# Antibody recognition of a cupin domain

The target, a cupin domain protein from Planctomycetota: MTERAASPINRASAPTNATPAPNNSTLAAQGSTAAIVNLPSLPGVECPCGIAKRAFADRDETPGTVHLTQISKDAREHYHKEHTEVYVILQCEPDAAIELDGQRTPIQTMTSILIPPGVRHRAIGQMQVLIFCTPNFDPADEYFD

The starting antibody Fv: VH: EVQLVQSGAEVKKPGASVKVSCKASGYTSTSRFIHWVRQAPGQGLEWMGRITPSSGDTNYAQKFQGRVTMTRDTSISTAYMELSRLRSDDTAVYYCARGKLDYWGQGTLVTVSS VL: QSVLTQPPSVSEAPRQRVTISCSGSSSDFRFLEIHWYQQLPGKAPKLLIYYNGQRRAGVSDRFSGSKSGTSASLAISGLQSEDEADYYCAAWDNSLFAWVFGGGTKLTVL

Predicted starting complex, target first:
């Protein structure tokens, strides 16, 4: 099974995935290519609160990145200045919660949480979270009070 | 295709300033940081700072604080880096790079010589 | 200063495998998300591997990355003469609020 026919992003070479755009059309061309990723199969990155697996992080279009994050202990409160995140809780322990701007709210499986730029947030307790991050995740857009 | 195109090489005398431009195309230029990284001849990569194009906010490496100014003009998708009070050890190739440093400009050689 | 240490050079024969290491202090390094860059002579760096082990689209599967608590590695299999370059590890370090780079490793294919 092949996920790509030819074109912007492949293996075995360092092609310009970039289609030489007639000027500024490269972003639109890249946005037309479908992709399939199995999140559990990705290499993880370790963070203080757990492990994250991030799909689509090398795409140039604006939709964003999709993350499977296993949180094993309370996260540190943080916020973003450029990114919006949506959390979808896939699994969580009974006492799990989300803090948003200091307000702790219990969560349950399939809870969806919209976190715009500037909102201080932290996960409380163990959970598995699907995160959509737009624009594409950048670890340098993380701030602490 | 995402591209970052930089202004051409510069030769400067000690004490002068240089301003390098970086024009972005192929993506929404306000959606990603622009970082500036330099490389002296035969040396490694050194981060100088970044600008957040949507707000104009900047963060500079401590080594360059007080000598570097990063700006942008969102109407032409262009970022700028100005380094003042140049000295001979500022001779380097200066790169702009996007976001998580996934796309880089071609580099701008700045030579500082008496 | 760089918190990332790389060997200054490595070499290996064509068609063989080479590994380039990147190490740092255990507490800070463990949580860095390591990227790997290839820099051909006279060219800008090119991103190969991001987030420790994710290969950028269009990069050959001969390149792979891995990371443990104190060390990260770039592996290149099936070495070709075109792989001769300088290789850098890098990460955004929130405690320094900066991109940090390893010192670079020159790969020679003998």
């Amino acid at each position: 099974m092949t996920e790509r026919a030819a074109s912007p992003i492949n293996r075995a070479s360092a092609p310009t995935n970039a289609t030489p755009a007639p000027n500024n059309s490269t972003l639109a061309a890249q946005g037309s290519t479908a992709a399939i990723v199995n999140l559990p199969s990705l290499p993880g990155v370790e963070c203080p609160c757990g492990i994250a697996k991030r799909a689509f992080a090398d795409r140039d279009e604006t939709p964003g990145t999709v993350h499977l994050t296993q949180i094993s202990k309370d996260a540190r409160e943080h916020y973003h200045k450029e990114h919006t995140e949506v959390y979808v809780i896939l699994q969580c322990e009974p006492d799990a919660a989300i803090e948003l701007d200091g307000q702790r709210t219990p969560i349950q499986t399939m809870t969806s949480i919209l976190i715009p730029p500037g909102v201080r947030h932290r996960a409380i307790g163990q959970m598995q979270v699907l995160i959509f991050c737009t624009p594409n995740f950048d670890p340098a857009d993380e701030y602490f009070d | 295709e995402v591209q970052l195109v930089q202004s051409g090489a510069e030769v400067k005398k000690p004490g002068a300033s240089v301003k390098v431009s970086c024009k972005a195309s192929g993506y929404t230029s306000t959606s990603r940081f622009i970082h500036w990284v330099r490389q002296a001849p035969g040396q490694g990569l050194e981060w100088m700072g970044r600008i957040t194009p949507s707000s104009g906010d900047t963060n500079y490496a401590q080594k360059f604080q007080g000598r570097v100014t990063m700006t942008r003009d969102t109407s032409i998708s262009t970022a700028y880096m100005e380094l003042s009070r140049l000295r001979s050890d500022d001779t380097a190739v200066y790169y702009c790079a996007r976001g998580k440093l996934d796309y880089w400009g071609q580099g701008t050689l700045v030579t500082v010589s008496s | 200063q760089s918190v990332l240490t790389q060997p200054p050079s490595v070499s290996e024969a064509p068609r063989q495998r080479v590994t380039i290491s990147c190490s740092g202090s255990s507490s800070d390094f463990r949580f860095l998300e390591i990227h790997w860059y290839q820099q051909l002579p006279g060219k800008a760096p090119k991103l190969l591997i991001y987030y420790n082990g994710q290969r950028r689209a269009g990069v050959s599967d001969r390149f792979s990355g891995s990371k443990s608590g104190t060390s990260a590695s770039l592996a290149i299999s099936g070495l070709q003469s075109e792989d001769e370059a300088d290789y850098y590890c890098a990460a955004w370090d929130n405690s320094l609020f900066a991109w940090v780079f390893g010192g670079g490793t020159k790969l020679t294919v003998l």

The site consists of target loops around L42–P48, A57–E61, K81–E82 and P135–F144, plus R54 on a strand. It is rich in acidic side chains and prolines. Antibody residues carry H: (heavy) or L: (light) and are numbered sequentially along each chain; target residues have no prefix. Every structure and binding verdict here comes from computation rather than experiment.

## 1. Four aromatic positions

In H:Y27V/H:F33E/L:F31N/L:W92F, three of the replaced rings touch the target: H:F33 meets E82, D138, A140 and D141, L:F31 covers E46–P48, and L:W92 rests on P139 and A140. The variant is predicted to bind far worse than the start, and no reliable arrangement emerges. Lost ring packing and a new carboxylate among acids are plausible causes.

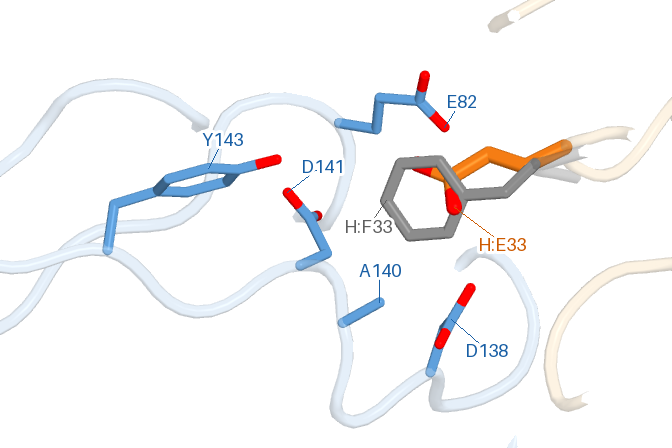
H:F33E with E82, D138, A140 and D141, the old side chain gray, the new orange and the target blue. Here and below, any dashes link polar atoms that lie close in one sampled model; the text counts only contacts that most of the models share.

## 2. A light-chain glutamate and CDR-H1

H:G26V/H:T28N/L:E33W alters two noncontacting residues and L:E33, which touches V45 and pairs with R54. A large predicted loss follows. The tryptophan reaches V45, R54 and F137, but the salt bridge disappears and neighboring contacts break, suggesting too much bulk.

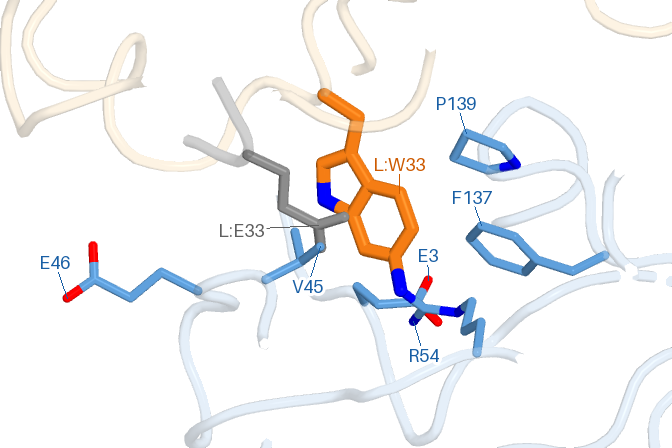
L:E33W with V45, R54 and F137.

## 3. Two tyrosines and a serine

H:G26S/L:R30Y/L:W92Y replaces a noncontacting glycine, the salt-bridge partner of E46 and the ring on P139 and A140. This is a poorer predicted binder. L:Y92 keeps both contacts, while L:Y30 offers E46 a neutral hydrogen bond. Weaker charge pairing may contribute, although the antibody also moves and loses other contacts.

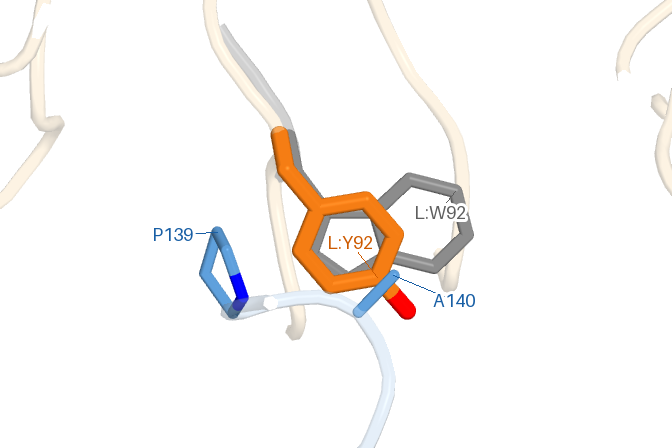
L:W92Y with P139 and A140.

## 4. Arginine in CDR-H2

H:S54R replaces a serine hydrogen-bonded to E82. The change is predicted to stabilize the complex, and the variant becomes the current lead. Arginine forms a salt bridge with E82 and a hydrogen bond to the K81 backbone, so both charge and reach probably help.

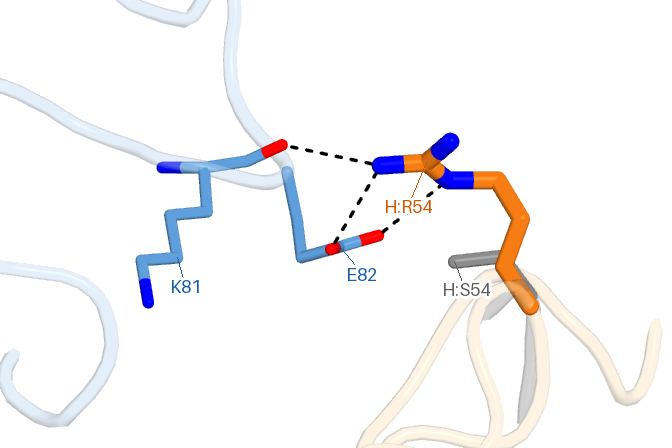
H:S54R with K81 and E82.

## 5. Leucine at the same position

H:R54L exchanges that partner of K81 and E82 for a hydrocarbon side chain. Predicted binding worsens, so arginine stays. Leucine only grazes E82 and can supply neither polar interaction, which likely explains the result.

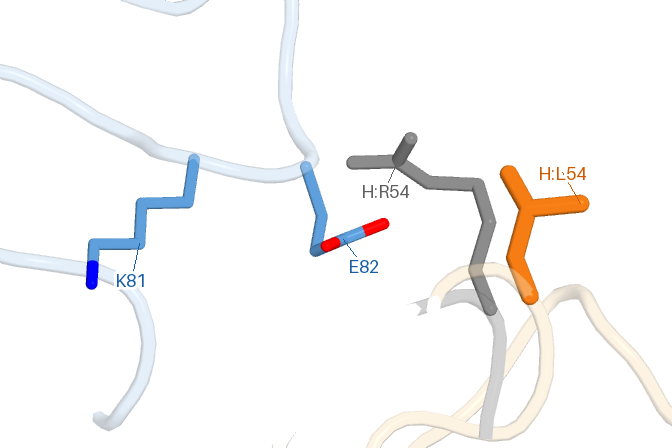
H:R54L with K81 and E82.

## 6. Two aspartates and a hydroxyl

In H:S31D/L:F31Y/L:N52D, the serine skims P135, the phenylalanine covers E46–P48, and the asparagine brushes G44 and V45. The trio yields a predicted gain and is carried forward. H:D31 sits more fully against P135, while the other two keep their contacts. Closer packing may help, but no change can be credited alone.

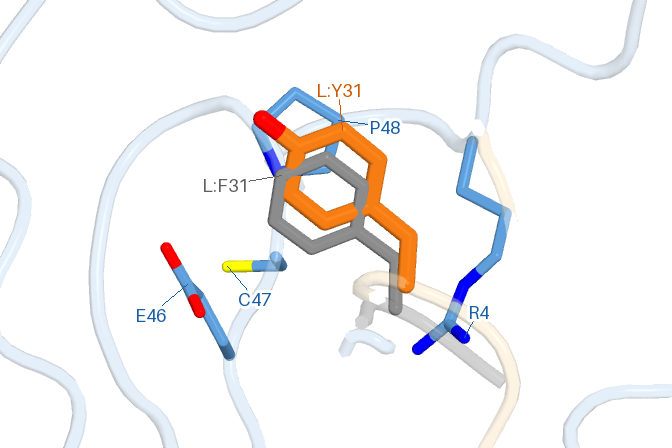
L:F31Y with E46, C47 and P48.

## 7. Three rings and a serine

H:F33W/H:S55D/H:Y103R/L:Y31N alters the ring against D138, A140 and D141, a serine near E82, a hydrogen-bond partner of D60 and the ring over E46–P48. The set is predicted to destabilize the complex severely, leaving no trustworthy model of the contacts. As in step 1, H:F33 is replaced and asparagine occupies L:31, so their effects cannot be separated.

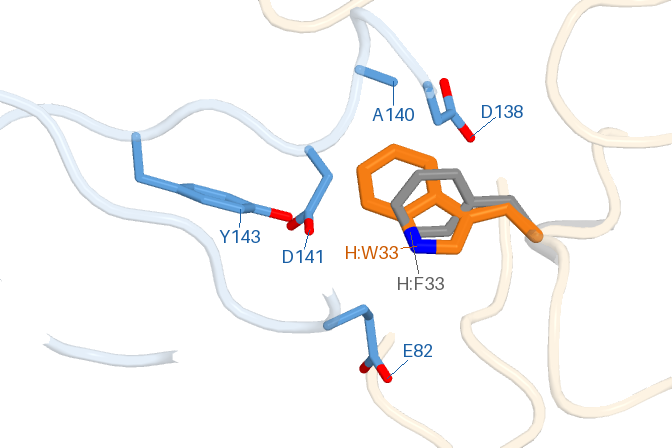
H:F33W with E82, D138, A140 and D141.

## 8. Four conservative changes

H:S29T/H:T52S/H:D57E/L:Q54N adjusts side-chain lengths. H:S29 and H:D57 lack lasting contacts, H:T52 touches E82, and L:Q54 touches P43 and bonds to the R54 backbone. The variant is predicted to bind better and becomes the current lead.

H:S52 now hydrogen-bonds to E82, H:E57 reaches K81 in a salt bridge, and L:N54 bonds to the P43 backbone. As the antibody resettles, H:T28 engages E61 and H:R98 loses its salt bridge to D60. The new polar pairings probably share the credit.

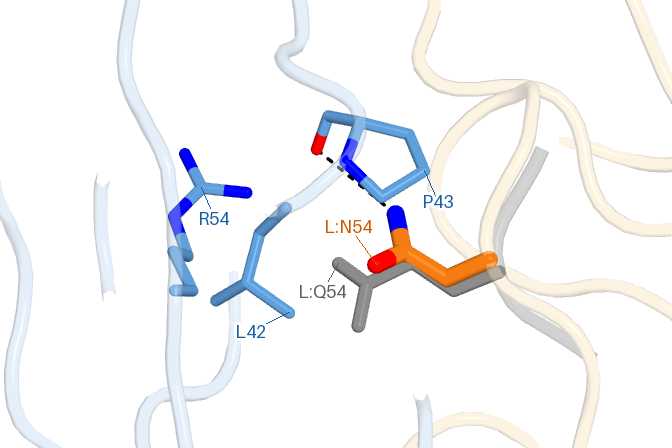
L:Q54N with L42, P43 and R54.

## 9. Backbone partners and a ring

H:K100T/L:Y31H/L:N54L replaces hydrogen-bond partners of the A57 and P43 backbones, along with the ring over E46–P48. The result is a predicted loss. H:T100 touches D138 instead, L:L54 meets P43 without bonding, and L:H31 retains only P48. Fewer hydrogen bonds and less ring coverage could both matter.

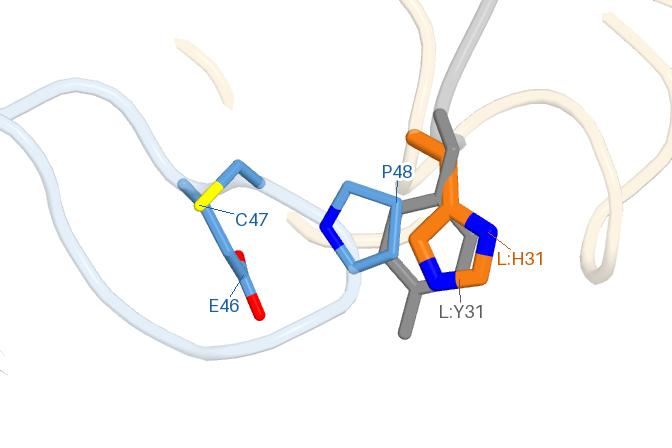
L:Y31H with E46, C47 and P48.

## 10. Glutamate in CDR-H2

H:S52E replaces a hydroxyl bonded to E82. This single change makes a much poorer predicted binder. The antibody docks differently, with H:E52 pairing with R59. Repulsion from E82 likely disfavors the earlier arrangement, which accommodates neutral serine or threonine.

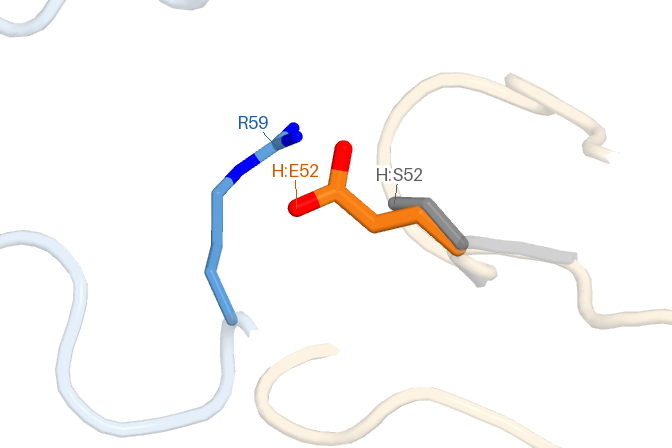
H:S52E with R59, the old binder overlaid on the new pose.

## 11. CDR-H1 and CDR-L3

In H:T28L/H:R32K/L:F97M, the threonine bonds to E61, the arginine bonds to the R59 and D60 backbones and touches N136, and the phenylalanine meets Y143. The variant is predicted to bind worse. Methionine still reaches Y143, but leucine loses E61 and lysine merely brushes N136. The missing hydrogen bonds are the likeliest cause.

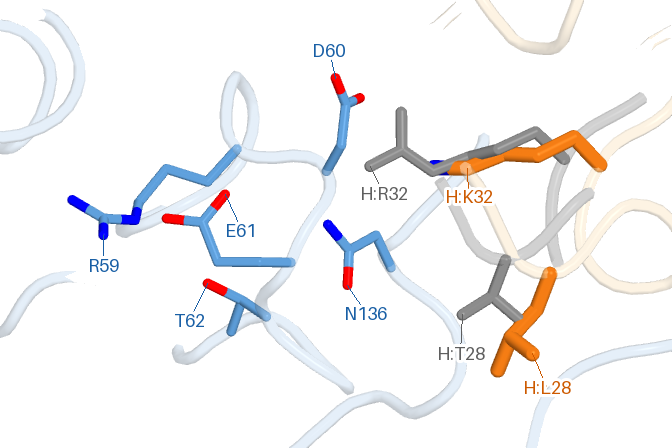
H:R32K and H:T28L with R59, D60, E61 and N136.

## 12. Three light-chain positions

L:Y31F/L:E33Q/L:N54R alters the ring over E46–P48, the salt bridge to R54 and the bond to the P43 backbone. Predicted binding is essentially unchanged, and the current lead stands. L:F31 keeps the packing, L:Q33 hydrogen-bonds to R54, and L:R54 bonds to the backbone of target R54. These substitutes, with new H:K100 contacts along N136–D138, may offset the interactions given up.

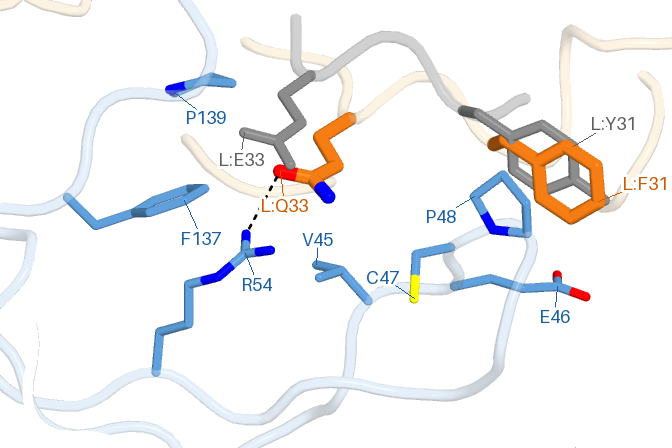
L:Y31F and L:E33Q with V45, E46, C47, P48 and R54.

## 13. The tyrosine hydroxyl

L:Y31F alone removes the hydroxyl from the ring over E46–P48. It makes no appreciable predicted difference, and tyrosine is retained. Phenylalanine still covers C47 and P48, suggesting that the ring matters more than the hydroxyl and that step 6 owes its predicted gain mainly to the other changes.

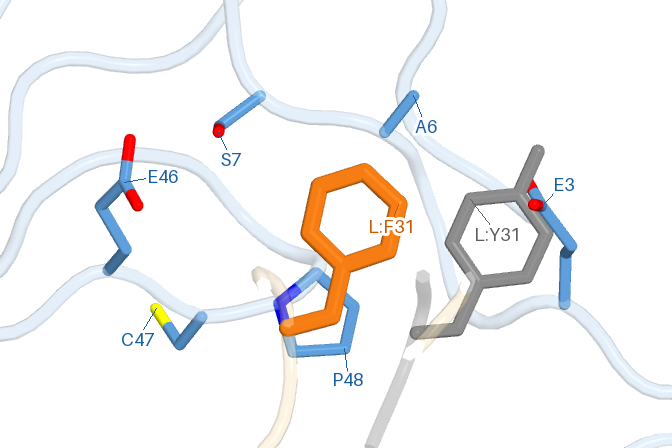
L:Y31F with E46, C47 and P48.

## 14. Serines and a glycine

H:T30S/H:G99S/L:N54G changes two residues that skim E82 and D138, respectively, and the asparagine bonded to P43. The combination is predicted to destabilize the complex. Glycine gives up P43 and only brushes D58, while H:T28 loses E61 as the antibody moves. New salt bridges to E61 apparently fail to compensate.

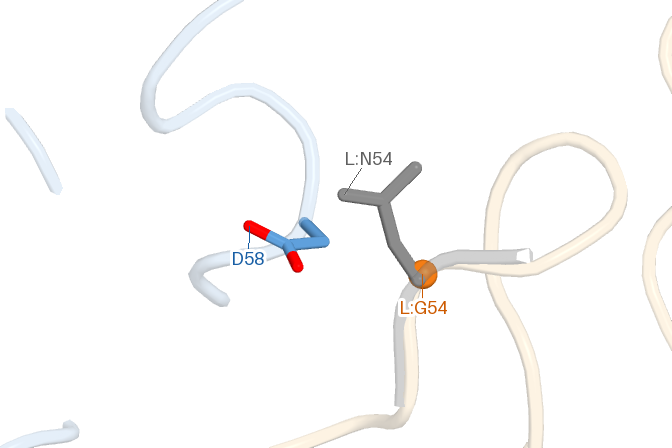
L:N54G with D58, the old binder overlaid on the new pose.

## 15. CDR-H2 and CDR-L2

H:R50Y/H:S52D/H:S55I/L:D52E replaces a hydrogen-bond partner of Y143, both serines bonded to E82 and an aspartate against V45. The predicted loss is large, and the complex cannot be modelled with confidence. An acid at H:52 may again repel E82, as inferred in step 10, though the other changes could contribute.

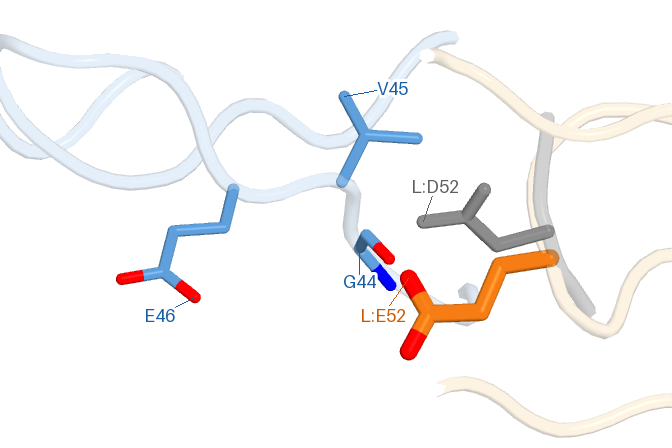
L:D52E with G44, V45 and E46, the variant overlaid on the earlier design's pose.

## The resulting design

The best design, from step 8, carries H:S29T/H:S31D/H:T52S/H:S54R/H:D57E/L:F31Y/L:N52D/L:Q54N. It is predicted to bind far better than the start, with a confidently modelled interface.

Its sequences: VH: EVQLVQSGAEVKKPGASVKVSCKASGYTTTDRFIHWVRQAPGQGLEWMGRISPRSGETNYAQKFQGRVTMTRDTSISTAYMELSRLRSDDTAVYYCARGKLDYWGQGTLVTVSS VL: QSVLTQPPSVSEAPRQRVTISCSGSSSDFRYLEIHWYQQLPGKAPKLLIYYDGNRRAGVSDRFSGSKSGTSASLAISGLQSEDEADYYCAAWDNSLFAWVFGGGTKLTVL

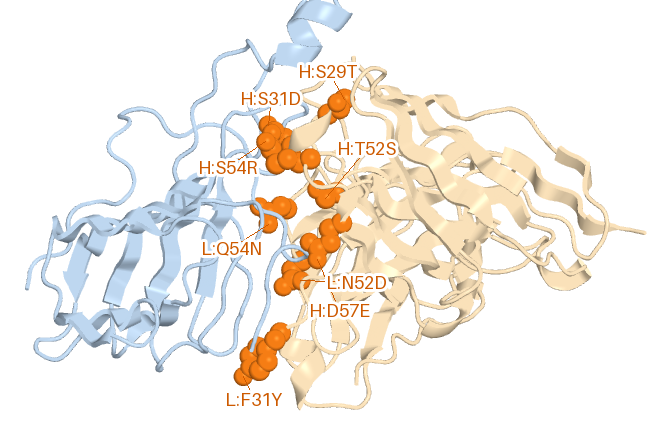
The whole complex, with the target pale blue, the binder pale orange and side chains differing from the start as orange spheres.

## What this target wants

Around K81 and E82, the predictions favor small hydroxyl side chains at H:52 and H:55 and glutamate at H:57. Arginine at H:54 is preferred to serine or leucine, although it is not among the final model's persistent contacts. Along A57–E61, they favor the hydrogen bonds of H:T28, H:R32, H:R98, H:K100 and H:Y103.

Aromatic rings supply much of the packing: H:F33 and L:W92 around D138–D141, L:Y51 against V45 and F137, and tyrosine or phenylalanine at L:31 over C47 and P48. The preferred light chain also has L:R30 facing E46, glutamate or possibly glutamine at L:33 facing R54, and a polar side chain at L:54 that can reach target backbone.

The clearest thing to avoid is an acid at H:52. Bulk at L:33, replacing the rings at H:33 or L:31, and trading hydrogen-bonding side chains for leucine also accompany predicted losses, though mostly in combinations that leave individual blame uncertain.